Researcher: A glutamate juts from a helix of our target, a monooxygenase, beside a largely hydrophobic patch. A nanobody is modelled against this site.

The target sequence is MHIQVINFGINVSQKDFVAEAEGVAPVFATMPGLIGKYWLGDEENGIYGGVYIWENKEACEAYKSGEVFSAVMTGMGFVDPTSKDFGVIESLTAMTT

The starting nanobody is EVQLVESGGGLVQPGGSLTLSCAASGFTFSLSLMAWYRQAPGKKRELVAFILSPLITNYMDSVKGRFTISRDNAKNSVYLQMNSLRAEDTAVYYCAAKLPGETEYSWGQGTLVTVSS

Here is the predicted structure of the unmutated complex.
Amino acid sequence: MHIQVINFGINVSQKDFVAEAEGVAPVFATMPGLIGKYWLGDEENGIYGGVYIWENKEACEAYKSGEVFSAVMTGMGFVDPTSKDFGVIESLTAMTT
Amino acid sequence: EVQLVESGGGLVQPGGSLTLSCAASGFTFSLSLMAWYRQAPGKKRELVAFILSPLITNYMDSVKGRFTISRDNAKNSVYLQMNSLRAEDTAVYYCAAKLPGETEYSWGQGTLVTVSS
Repeated sequence: MHIQVINFGINVSQKDFVAEAEGVAPVFATMPGLIGKYWLGDEENGIYGGVYIWENKEACEAYKSGEVFSAVMTGMGFVDPTSKDFGVIESLTAMTT
Repeated sequence: EVQLVESGGGLVQPGGSLTLSCAASGFTFSLSLMAWYRQAPGKKRELVAFILSPLITNYMDSVKGRFTISRDNAKNSVYLQMNSLRAEDTAVYYCAAKLPGETEYSWGQGTLVTVSS
């Protein structure tokens, strides 16, 4: 299991962002090695993003080499994007799950 | 069967404009990443632009601000608006699709764009 956290600001309202994202969300349902994605929003501070649950690091790295990730990290419409990803500390995680 | 048919190529003067179109069939268009690639004589095929949705688009640096990719899911079509054309934009332009869950593109036959005085 490998966890990725992406954050960014947006140049549109939360309502408009969510409406546009609804068209994209089904694509993530078919994404190789993606167990799930939690869509993040903090309207008060203008911070949005996602928590990506990957089967393994290789799936996360494949995504980071692809078009969708490049559009978020270098495209217009995403303000100050960041991406951090982590392996899971399995022994500790097992104690709390 | 995946089919991608480009149109709209032709001869244009520097500074001119063209609109390329690609009609798609044989796959779930609305969930597919659509792209334009180009290949000049003696050069490798290079990505020009891609679109998954109006939110998810990108362009190569040399065409930013001049080219606009768009799609119409109701018409199963993707477009490339090319403005301020330069001689260096002369190439065969290919429509390409990456279907949901796939890692490789399917390709059209290409349309020739020639920018010359």

Modeller: That glutamate is target E20, which meets the binder's CDR2 loop, while target E67 meets all three CDRs. Every structure and binding outcome here is computed rather than measured.

Researcher: If a candidate with F50Y and L55W were built, would it beat the starting binder?

Modeller: Probably not; they are predicted to be about even. In CDR2, Y50 keeps the old packing on target E67 and A71 and adds hydrogen bonds to their backbones. W55 extends leucine's contacts with target F17 and E20 to V12 and D16. The extra contacts bring no net gain, so the start remains the parent sequence, our best so far.

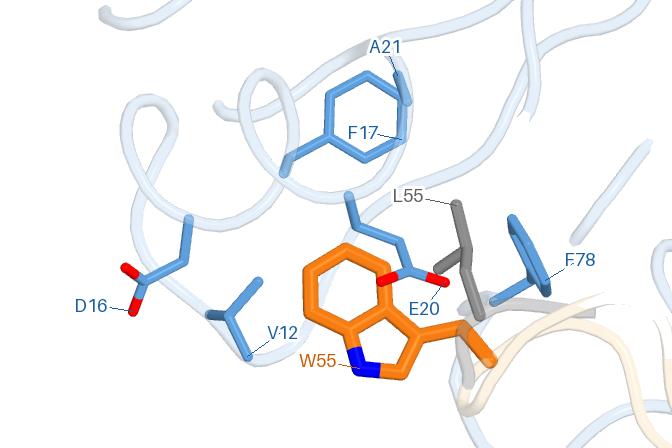
L55W is shown near target V12, D16, F17 and E20, with the old side chain gray, the new one orange and target residues blue. Dashes in these pictures mark polar contacts in a single prediction; the text goes by what most predictions agree on, which may be fewer bonds.

Researcher: Should I worry about L33V?

Modeller: Yes, binding is predicted to worsen. Either side chain at this CDR1 position rests against target E67. The shorter valine may fit less snugly, but the contacts don't settle it.

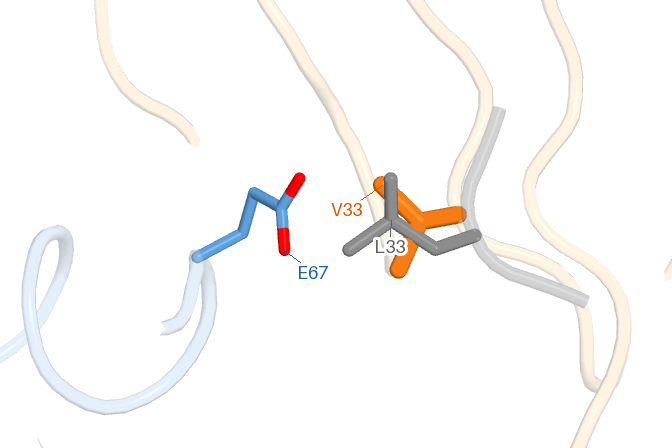
L33V is shown beside target E67.

Researcher: Is L55N likely to gain or lose affinity?

Modeller: Likely to gain a great deal. Leucine's contact with target F17 goes, but asparagine hydrogen-bonds to target E20 through both backbone and side chain. Binder S53 also gains a bond to E20, suggesting that this carboxylate suits a cluster of donors. L55N joins the parent sequence.

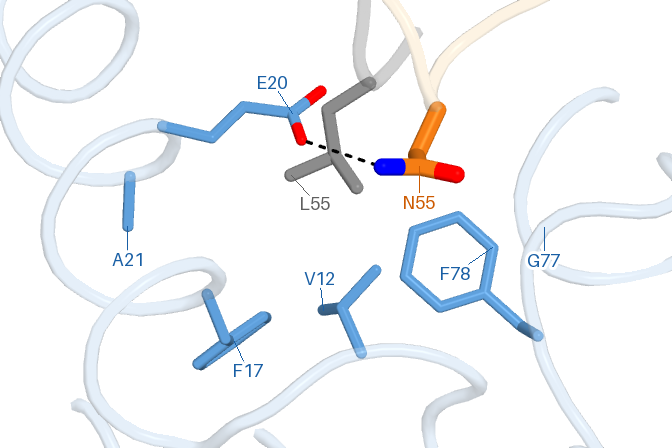
L55N is shown near target F17, E20 and F78.

Researcher: How do F50Y and I56L together affect recognition?

Modeller: Predicted recognition suffers badly. In the parent sequence, F50 lies against target E67 and A71, and I56 against target V68 and F78. The candidate has no reliable placement, so its new contacts are unknown.

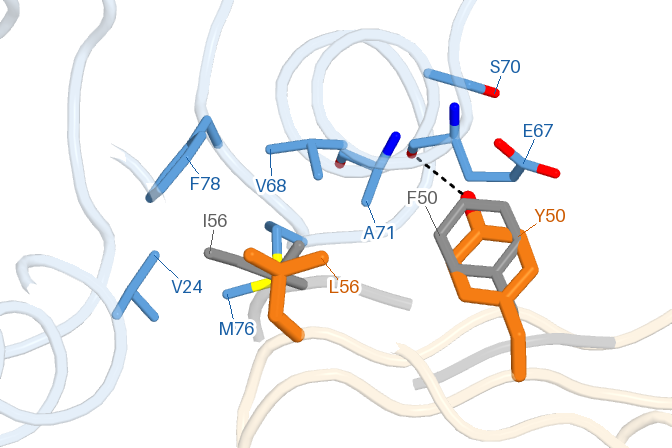
I56L and F50Y are shown near target E67, V68, A71 and F78.

Researcher: Would N58D outperform the parent sequence?

Modeller: Probably not; it is expected to fall far short. Aspartate keeps this CDR2 position's hydrogen bond to target T74 but loses the one to the backbone of target S70. That plausibly reflects the loss of asparagine's amide, which can donate to a carbonyl.

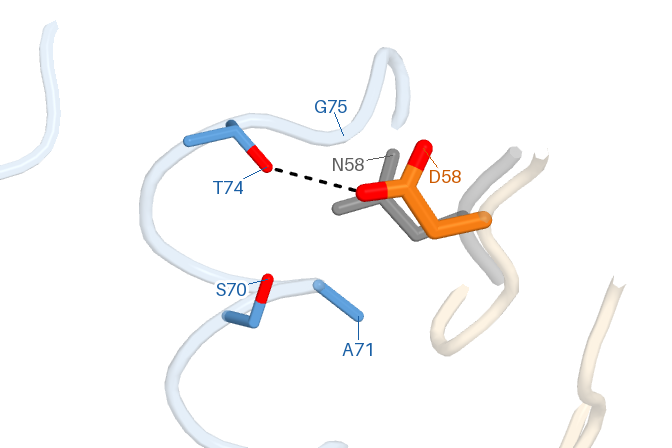
N58D is shown near target S70 and T74.

Researcher: Is F50Y alone a cause for concern?

Modeller: Yes, predicted binding is far worse. Phenylalanine's packing on target E67 and A71 gives way to an uncertain pose. The same change is tolerated alongside L55W, so the hydroxyl's effect seems to depend on its neighbours.

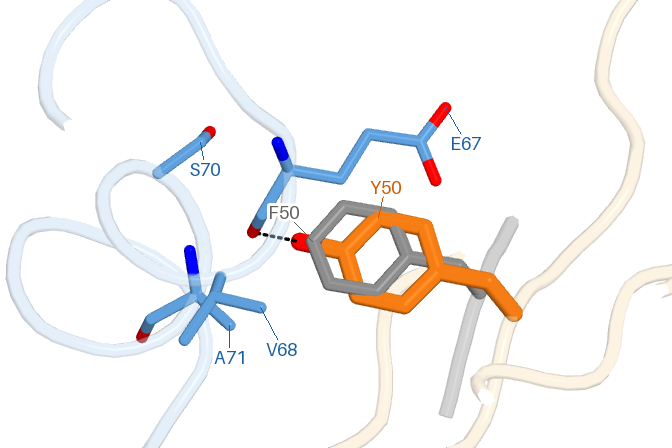
F50Y is shown near target E67, S70 and A71.

Researcher: Assess F50Y, I56L and T57Q together.

Modeller: They are likely to gain affinity, and all three enter the parent sequence. Y50 adds hydrogen bonds to target S70 and the backbones of E67 and A71. L56 trades target V68 for A71 while keeping F78. Only T57Q separates this candidate from the earlier F50Y and I56L pair, so it makes the difference in this background. The contacts don't explain why: threonine and glutamine both merely graze target A71 and G75.

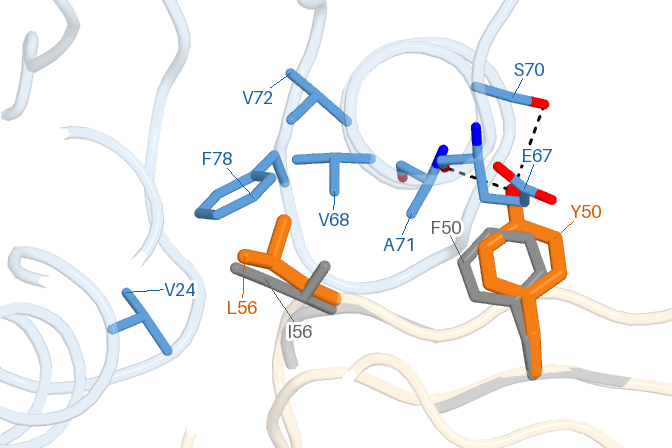
I56L and F50Y are shown near target E67, S70, A71 and F78.

Researcher: Help me understand what N55Y does to recognition.

Modeller: It is predicted to suffer. The ring reaches target V12 and F17, but both of asparagine's hydrogen bonds to target E20 vanish, as does the one from binder S53. The added packing apparently cannot replace them.

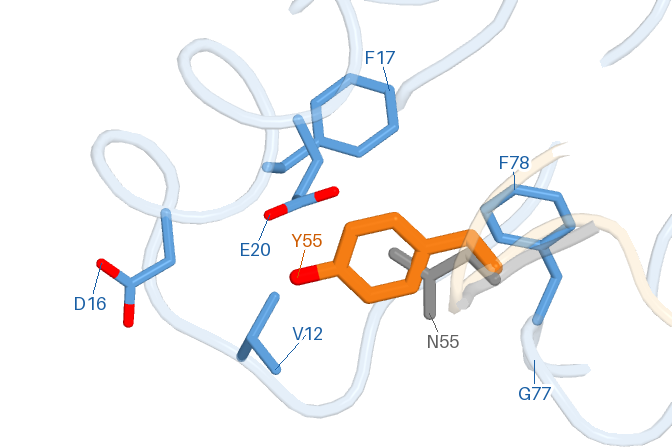
N55Y is shown near target V12, F17, E20 and F78.

Researcher: Would a candidate with N55L, L56I and N58D bind better?

Modeller: Probably not; it is predicted to be much weaker. Binder positions 53 and 55 lose their hydrogen bonds to target E20, and positions 50 and 58 lose theirs to target S70. I56 touches target V68 instead of A71. The lost bonds may account for the drop, but no single change can be blamed.

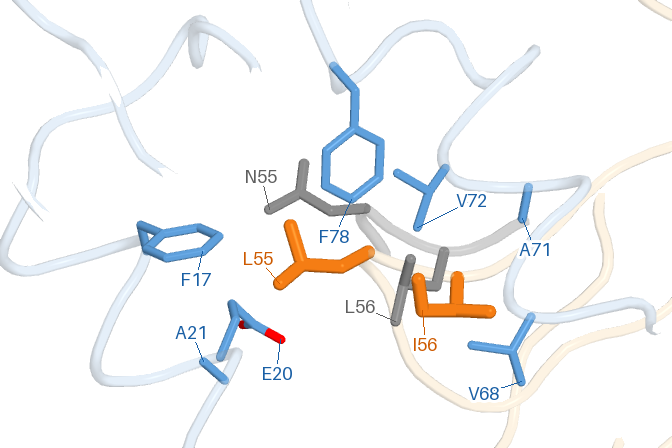
L56I and N55L are shown near target F17, E20, V68 and F78.

Researcher: Should I be wary of S53P with N58I?

Modeller: Yes, binding is predicted to worsen sharply, and no dependable pose emerges. Neither new side chain can form hydrogen bonds as binder S53 does with target E20, or binder N58 with target S70 and T74, so either change could be responsible.

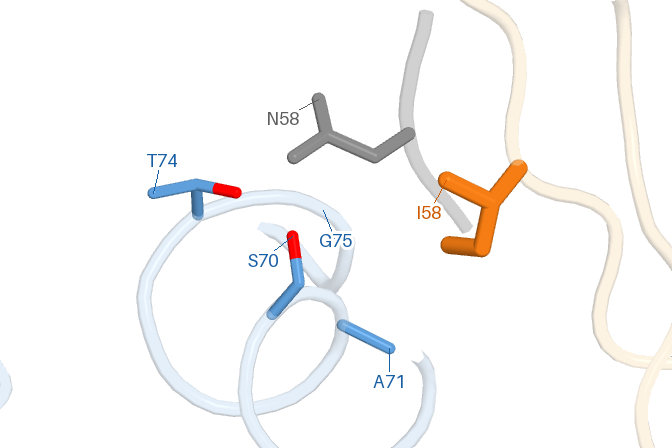
N58I is shown near target S70 and T74.

Researcher: Which way does affinity go with S53Y, L56I and G101L?

Modeller: Steeply down, by prediction. In the parent sequence, S53 bonds to target E20, L56 touches target A71 and F78, and the backbone of CDR3's G101 bonds to target T30. Enlarging two small residues may crowd the interface, though the pose is too uncertain to tell.

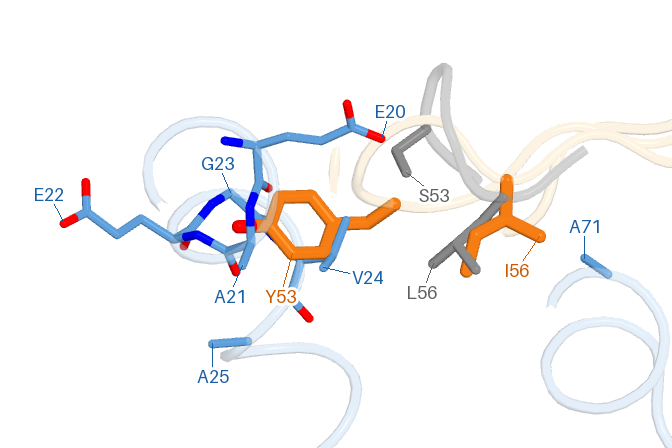
L56I and S53Y are laid onto the earlier design's pose near target E20, V24 and A71.

Researcher: What happens to recognition with P54K, N55L and Y105R?

Modeller: It is expected to decline. In CDR3, R105 replaces a hydrogen bond to target E67 with a salt bridge. K54 touches target E20 as proline does, but binder positions 53 and 55 stop hydrogen-bonding to it, which may outweigh the new charge pair.

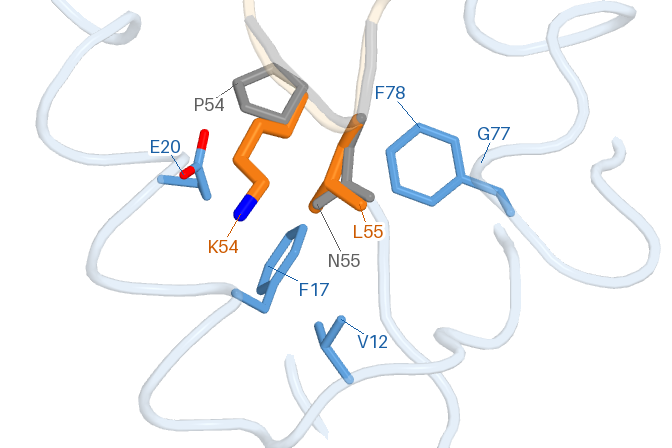
N55L and P54K are shown near target F17 and E20.

Researcher: Would P54K alone beat the parent sequence?

Modeller: Probably not; predicted binding falls far short. Proline rests on target E20, whereas the lysine candidate cannot be placed with confidence. Proline's rigidity may matter more to this CDR2 turn than a complementary charge.

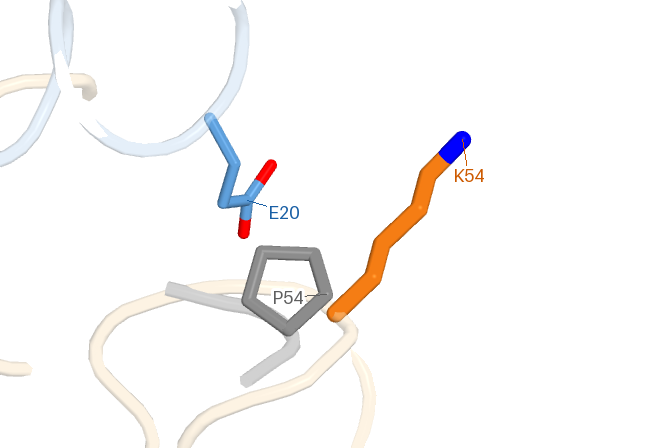
P54K is shown beside target E20.

Researcher: Should I worry about S32Y with N55L?

Modeller: No, they are predicted to enhance binding, and both join the parent sequence. L55 gives up the side-chain bond to target E20 but keeps the backbone one, and adds target G77 to its packing on E20 and F78. Unlike in the other N55L candidates, binder S53 keeps its E20 bond. CDR1 position 32 has no stable target contact before or after. It might act indirectly, but neither change is isolated.

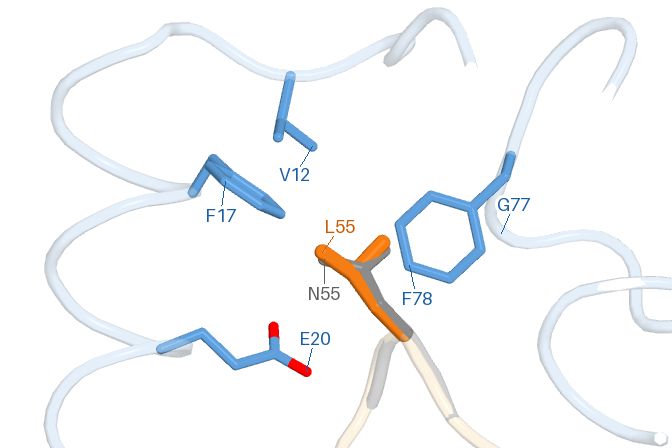
N55L is shown near target E20, G77 and F78.

Researcher: Assess Y50P, L55F and L56V for affinity.

Modeller: A large loss is predicted, with no trustworthy pose. Proline removes the ring and hydroxyl that engage target E67 and A71, and may distort the binder's strand. The other changes resize two leucines that meet target F78. Their separate effects are unknown.

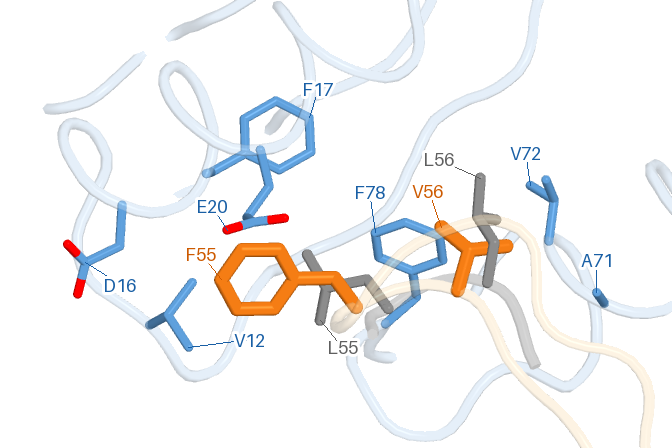
L55F and L56V are shown near target E20, A71 and F78.

Researcher: How does recognition respond to L52Q with Q57G?

Modeller: Modelled recognition suffers greatly, and the binding position is unresolved. Binder L52 sits against target V27 and V68, a greasy surface that probably suits glutamine poorly. Binder Q57 only brushes the target, but glycine could loosen CDR2.

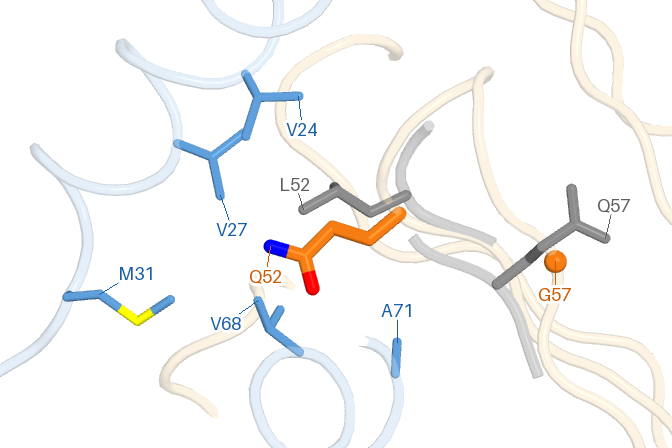
L52Q and Q57G are laid onto the earlier design's pose near target V27, V68 and A71.

Researcher: If P54R were built, would it bind better than the parent sequence?

Modeller: Probably not; it is predicted to fall short. Arginine keeps proline's contact with target E20 and adds a salt bridge, but binder S53 and L55 lose their hydrogen bonds to that glutamate. As with lysine, losing proline may disturb the turn.

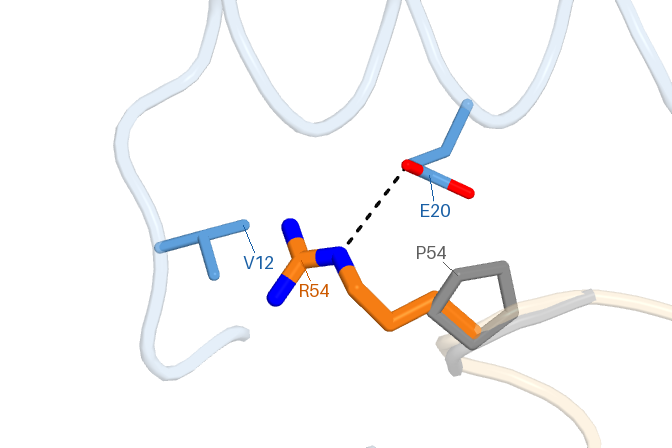
P54R is shown near target V12 and E20.

Researcher: Which design is best overall?

Modeller: The one carrying S32Y, F50Y, I56L and T57Q, with position 55 back at leucine. It is predicted to bind far better than the start, with a confidently modelled interface.

Its sequence is EVQLVESGGGLVQPGGSLTLSCAASGFTFSLYLMAWYRQAPGKKRELVAYILSPLLQNYMDSVKGRFTISRDNAKNSVYLQMNSLRAEDTAVYYCAAKLPGETEYSWGQGTLVTVSS

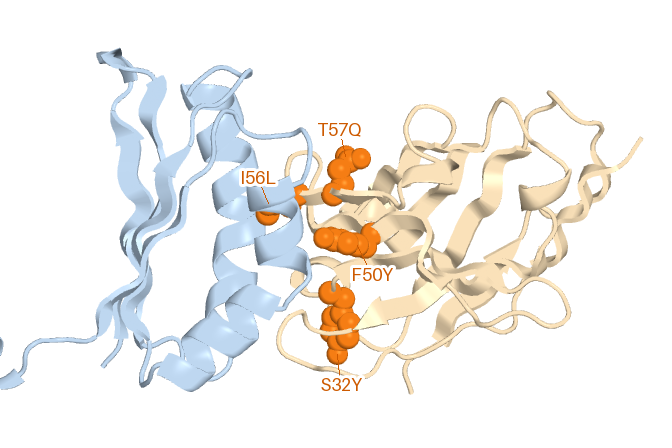
The final complex is shown with the target pale blue, the binder pale orange and side chains that differ from the start as orange spheres.

Researcher: What does this target want from a binder?

Modeller: The predictions favor a CDR2 that holds target E20 with hydrogen bonds from S53 and the backbone of position 55, with proline between them. Asparagine or leucine can serve at 55, depending on the background. Hydrophobic binder residues L52 and L56 cover target V24, V27, V68, A71 and F78, while the neutral amide of binder N58 bonds to target T74. Around target E67, the binder supplies L33's packing, K98's positive charge and hydrogen bonds from Y50 and Y105, though Y50 features in a gain only alongside L56 and Q57.

The predictions disfavor positive side chains at binder position 54, aspartate at 58 and valine at 33, and no candidate with an aromatic at 55 improves. They also argue against buying extra packing or a salt bridge at the cost of the hydrogen bonds to target E20.